# Shaping a nanobody against a RelE/ParE family toxin

Our target was a Brachyspira toxin of the RelE/ParE family, part of a type II toxin-antitoxin system.

Target sequence: MNIEFYKNSNGKEPVKDFIDSLSSDNKKLFSAKILTVSKLLQKDIISRELFKKISEDIWEIRFKNIRVFVFIKNYNMYLLHAIIKKRDDIPKRDLNLAIKRAKEIKDYIK

Starting nanobody: QVQLQESGGGLVQAGGSLRLSCAASGSISSLPTMGWYRQAPGKQREFVAISVDGITVYAGSVKGRFTISRDNAKNTVYLQMNSLEPEDTAVYYCNVLDGFAEYWGQGTQVTVSA

The site centered on a target helix, where K28, K33 and K39 offered positive charges among L29, A32, L35, T36 and L40. Nearby lay target loop residues such as L50 and strand residues such as F63.

All structures and effects on binding were computed, not measured. Each variant was built on the best design so far, which we'll call the parent. Numbering runs sequentially along each chain, without an antibody scheme.

## 1. D53K

We begin in CDR2, where binder D53 formed a salt bridge with target K33 and rested against target F63. For D53K, predicted binding was much lower. The lysine lost those contacts and sat near target K64, so the charge reversal probably traded attraction for repulsion.

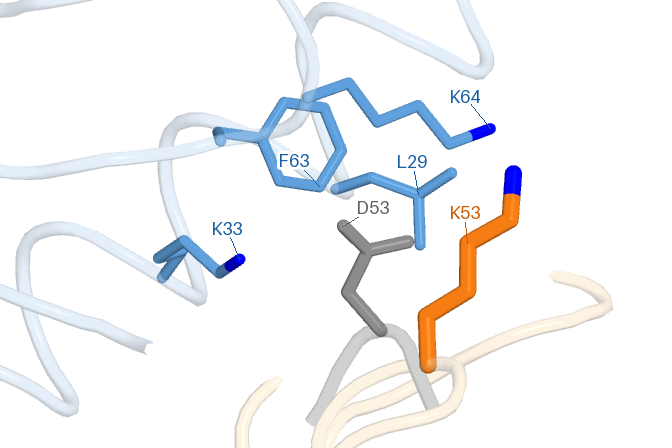
D53K near target L29, K33, F63 and K64, with the old side chain gray, the new one orange and target residues blue. The close-ups each come from a single predicted structure, whose polar contacts are dashed; the text counts only contacts that most of the models share.

## 2. S29Y/E102D

Binder S29, in CDR1, grazed target K28, while E102, in CDR3, paired with target K39. With S29Y/E102D in place, the nanobody was expected to bind worse. The tyrosine lay against target K28 and L29, and the shorter acid kept the salt bridge, so the contacts did not explain the decline.

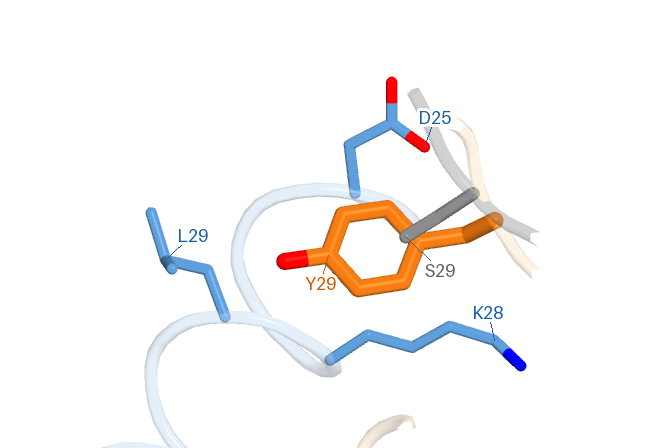
S29Y beside target D25, K28 and L29.

## 3. V57N

In CDR2, binder V57 nestled among target L40, S47 and L50. Relative to the parent, V57N lowered modelled affinity. The asparagine hydrogen-bonded to target S47 but gave up the packing, suggesting that a polar bond was poor compensation for covering the leucines.

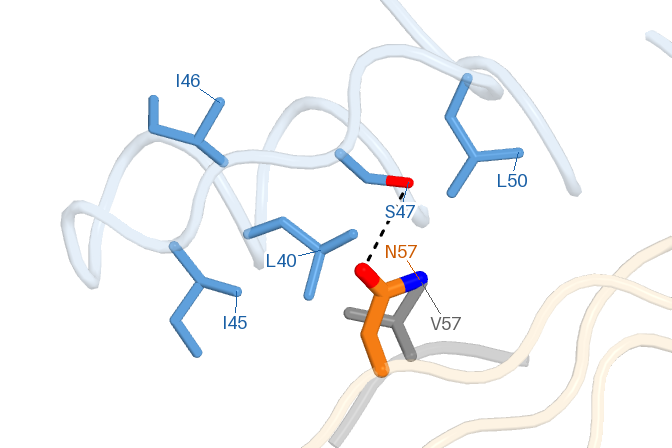
V57N among target L40, I45, S47 and L50.

## 4. D53T/Y58N/F100V

Binder D53 engaged target K33 and F63, Y58 in CDR2 brushed target I45, and F100 in CDR3 pressed on target S31 and I34. D53T/Y58N/F100V was predicted to be strongly unfavorable.

The threonine met target L29, the salt bridge was gone, and the valine scarcely reached target L35. Binder T33 gained a hydrogen bond to target T36, but binder I50 and L97 lost their packing on the helix. Removing the charge and the large ring may both have contributed.

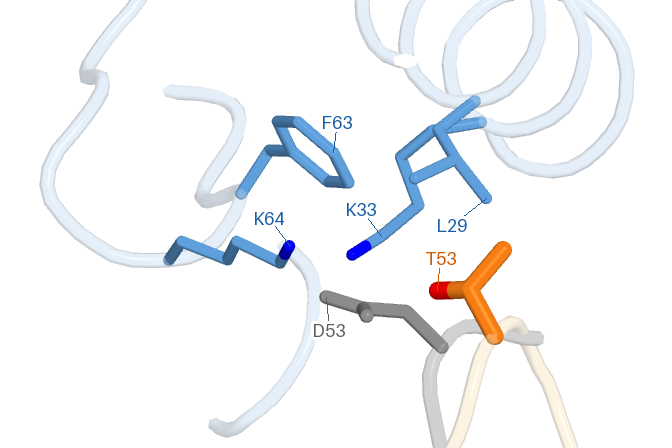
D53T with target L29, K33, F63 and K64.

## 5. Y58S/G99K/F100Y

In CDR3, binder G99 made backbone-to-backbone hydrogen bonds with target K28 and A32. Binder F100 touched target S31 and I34, and binder Y58 skimmed target I45. For Y58S/G99K/F100Y, computed binding was far lower. No reliable pose emerged. Perhaps a side chain at position 99 obstructed the close backbone approach, but that substitution was not tested alone.

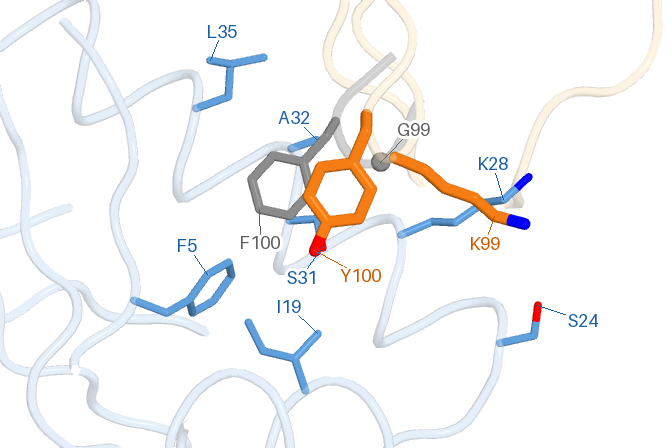
F100Y and G99K, laid onto the parent's pose, near target F5, I19, K28, S31 and A32.

## 6. I50H

Binder I50, in CDR2, leaned on target T36. With I50H, the nanobody was predicted to bind worse. The histidine hardly reached that threonine; a flat, polar ring probably filled the space less well than a branched aliphatic chain. The starting design remained the parent.

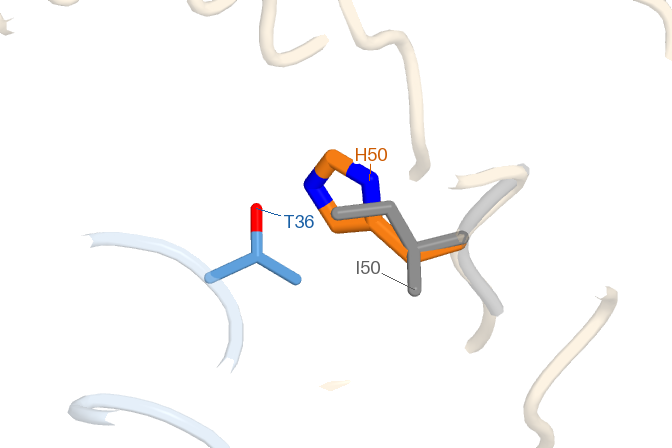
I50H opposite target T36.

## 7. T33S/A101R

Binder T33, in CDR1, lightly touched target A32 and T36, and A101, in CDR3, had no consistent partner. Against the parent, T33S/A101R raised predicted affinity, and both substitutions were carried forward.

The serine hydrogen-bonded to target T36, while the arginine only grazed target L35. Binder Y37 and L97 gained packing on target K39, and binder D53 on target L29, although binder D98 lost its salt bridge to target K28. The smaller serine may have let the surfaces settle together, though we cannot separate its effect from the arginine's.

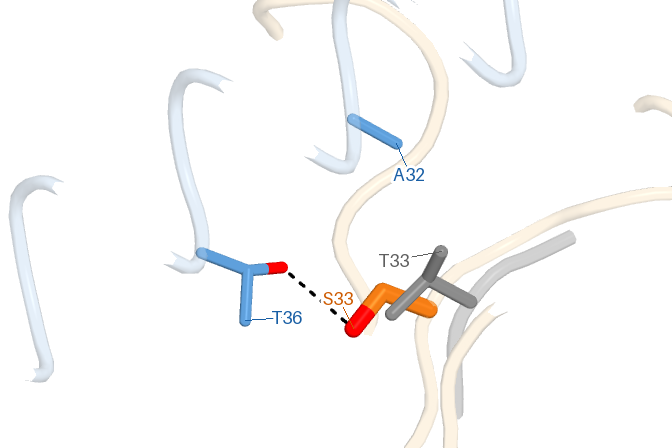
T33S beside target A32 and T36.

## 8. V52P/L97I

Binder V52, in CDR2, contacted target K33 and L50, while L97, in CDR3, lay along target L35, T36 and K39. V52P/L97I was computed to be roughly neutral, so the parent stayed. Both positions kept their partners, with proline adding target T36 and isoleucine adding target A32. Apparently these similarly sized nonpolar residues did much the same job.

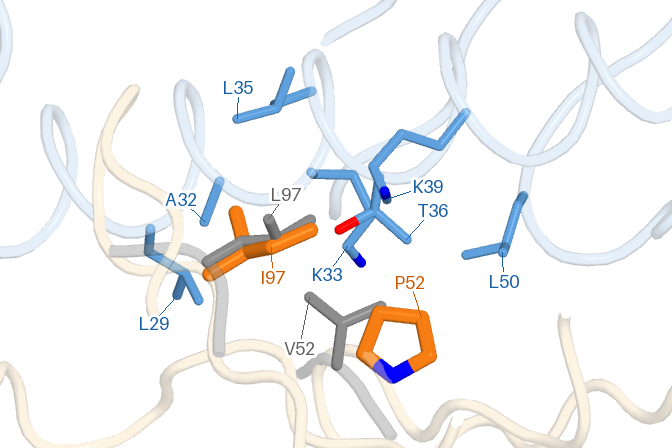
L97I and V52P with target A32, K33, L35, T36, K39 and L50.

## 9. M34A

Binder M34, in CDR1, made no lasting contact with the toxin. For M34A, predicted binding was higher, and this variant became the parent.

The alanine made no lasting contact either. However, binder P32 now met target K28 and L29, binder D53 packed against target F63, and binder L31 left target L29. The effect was probably indirect, with the smaller side chain letting CDR1 reposition.

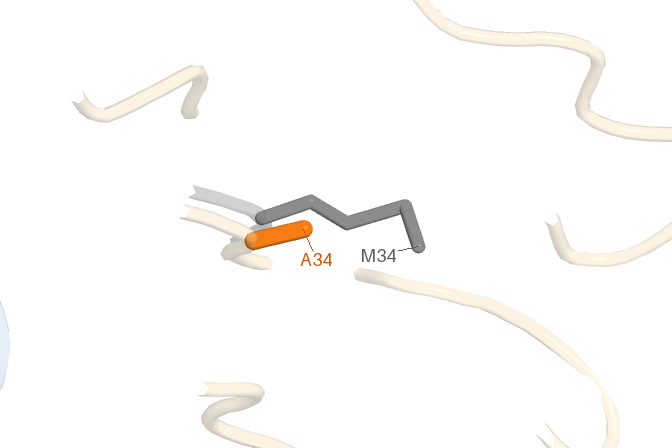
M34A, with no target residue close enough to be drawn.

## 10. D53Y

Binder D53 now touched target L29 and F63 while holding its salt bridge to target K33. With D53Y in place, the nanobody was expected to bind much worse.

The tyrosine lay against target F63 and K64 but lost target K33. Binder Y37 also let go of target K39, and binder P32 replaced L97 against target A32. In this loop setting, the ring's packing apparently could not repay the lost hold on target K33.

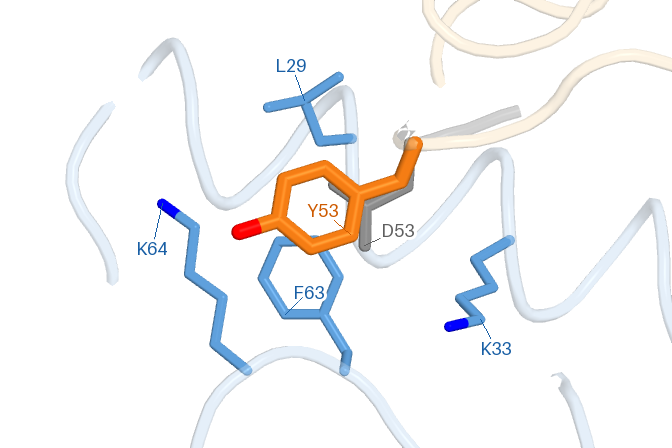
D53Y among target L29, K33, F63 and K64.

## 11. P32K/F100L

Binder P32, in CDR1, rested on target K28 and L29, and binder F100 sat in a largely hydrophobic pocket of target I3, F5, I19, S31 and I34. Compared with the parent, P32K/F100L sharply lowered modelled affinity.

The lysine kept only target L29, and the leucine only target S31. Binder D98 regained its salt bridge, but other contacts went, including binder S33's hydrogen bond. Leucine was plausibly too small for the pocket, and losing proline may have loosened CDR1.

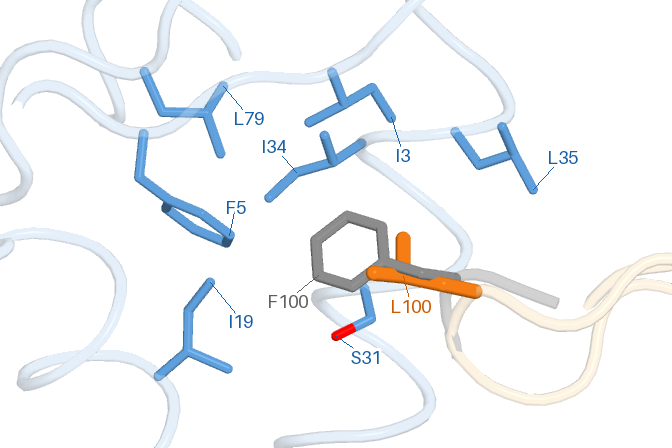
F100L with target I3, F5, I19, S31 and I34.

## 12. D53T/I55W/F100Y

Binder D53 paired with target K33, its CDR2 neighbor I55 touched target E49 and L50, and binder F100 occupied the pocket. D53T/I55W/F100Y was predicted to be highly unfavorable. The complex could not be modelled with confidence, so lost charge, added bulk and a hydroxyl in a greasy pocket remained only possible explanations.

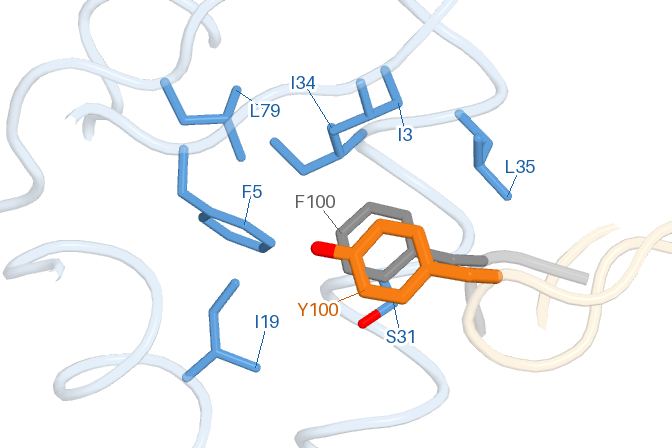
F100Y near target I3, F5, I19, S31 and I34.

## 13. V52P/D53Y/I55V

Within CDR2, V52 touched target K33 and L50, D53 engaged target L29, K33 and F63, and I55 met target E49 and L50. For V52P/D53Y/I55V, computed binding was higher, and all three substitutions entered the parent.

The tyrosine packed against target L29, F63 and K64, and a backbone hydrogen bond linked it to target K33. The proline added target T36, the valine kept that position's partners, and binder I50 reached target L40. Recall that D53Y alone fared badly, while V52P was part of a neutral pair. Proline, the smaller valine or both probably helped the loop seat the ring while staying attached to target K33.

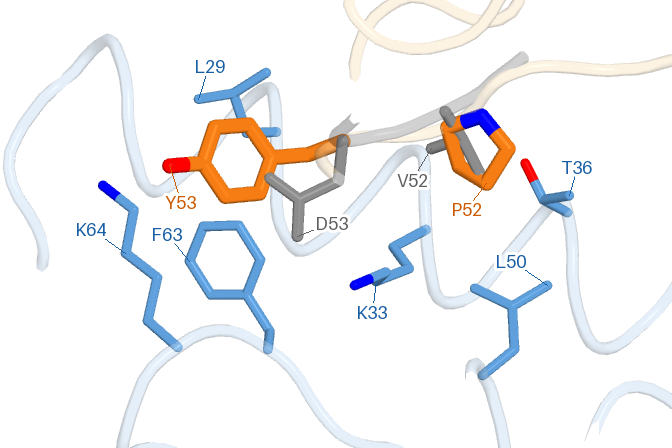
D53Y and V52P with target L29, K33, T36, L50, F63 and K64.

## 14. N95R/G99M/E102S

In CDR3, N95 brushed target K39, E102 formed a salt bridge with it, and G99 bonded to the target helix backbone. With N95R/G99M/E102S, the nanobody was predicted to bind far worse. No dependable pose was found. Swapping nearby negative charge for positive may have repelled target K39, and methionine may have crowded the helix.

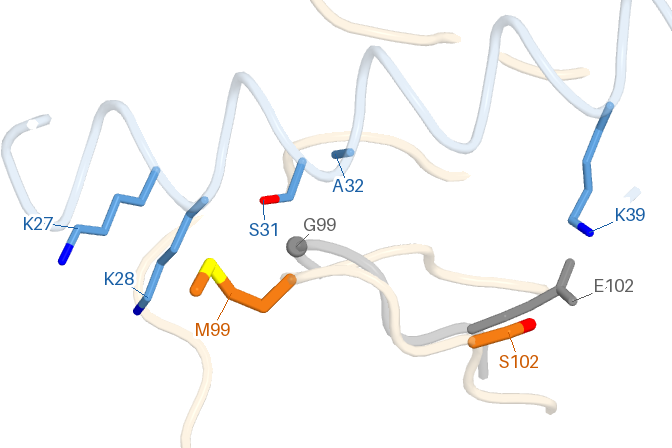
G99M and E102S near target K28, S31, A32 and K39.

## 15. P32R/F100I

Binder P32 still lay on target K28 and L29, with binder F100 in its pocket. Against the parent, P32R/F100I greatly lowered predicted affinity. The placement was too uncertain to read contacts from. Arginine near a target lysine, or an underfilled pocket, could have been responsible.

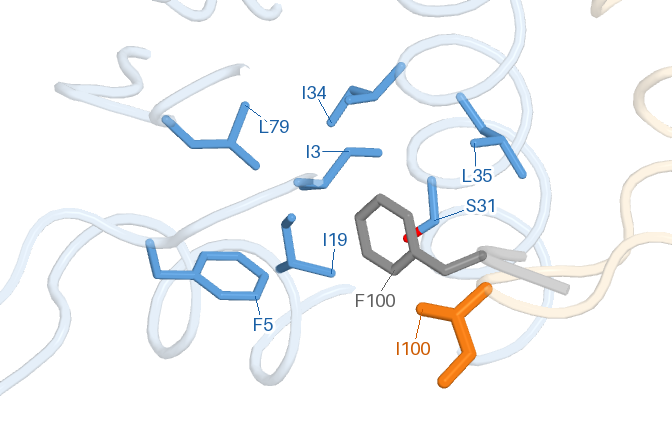
F100I, laid onto the parent's pose, with target I3, F5, I19, S31 and I34.

## 16. P52L/D98E

Binder P52 contacted target K33, T36 and L50, while D98, in CDR3, only skimmed target K28. P52L/D98E was computed to be very unfavorable.

The leucine kept the same partners, and the glutamate packed against target K28. However, binder P32 shifted from target K28 to A32, and binder I50 lost target T36 and L40. The longer side chains may have displaced neighboring parts of the interface.

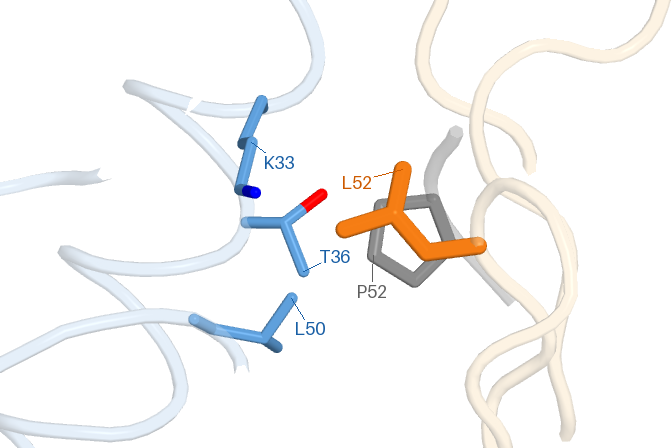
P52L beside target K33, T36 and L50.

## The final design and what this target wants

The best design was variant 13, carrying T33S/M34A/V52P/D53Y/I55V/A101R. It was predicted to bind far better than the start, with a confidently modelled interface.

Final sequence: QVQLQESGGGLVQAGGSLRLSCAASGSISSLPSAGWYRQAPGKQREFVAISPYGVTVYAGSVKGRFTISRDNAKNTVYLQMNSLEPEDTAVYYCNVLDGFREYWGQGTQVTVSA

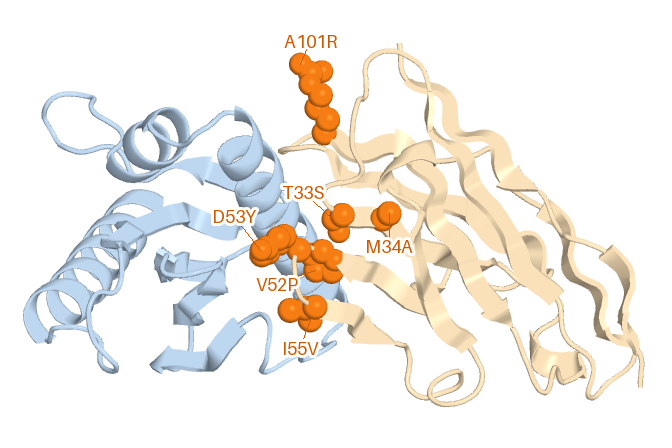
The final complex, with the target pale blue, the binder pale orange and side chains that differ from the start as orange spheres.

So what did the predictions favor? In CDR3, they favored keeping phenylalanine at 100 for the hydrophobic pocket, glycine at 99 against the helix backbone, an aliphatic residue at 97, and glutamate at 102 for target K39, although these positions were only changed alongside others. In CDR1, they favored proline at 32, serine at 33 bonding to target T36, and a small alanine at 34.

In CDR2, they favored compact nonpolar residues at 50, 52, 55 and 57, supported by framework Y37 and F47. Position 53 did best when it held target K33, either as aspartate or as tyrosine accompanied by binder P52 and V55.

The predictions argued against lysine at binder position 53, polar replacements at 50 and 57, and combinations that disturbed binder G99 or F100. They also cautioned against judging a substitution apart from its neighbors.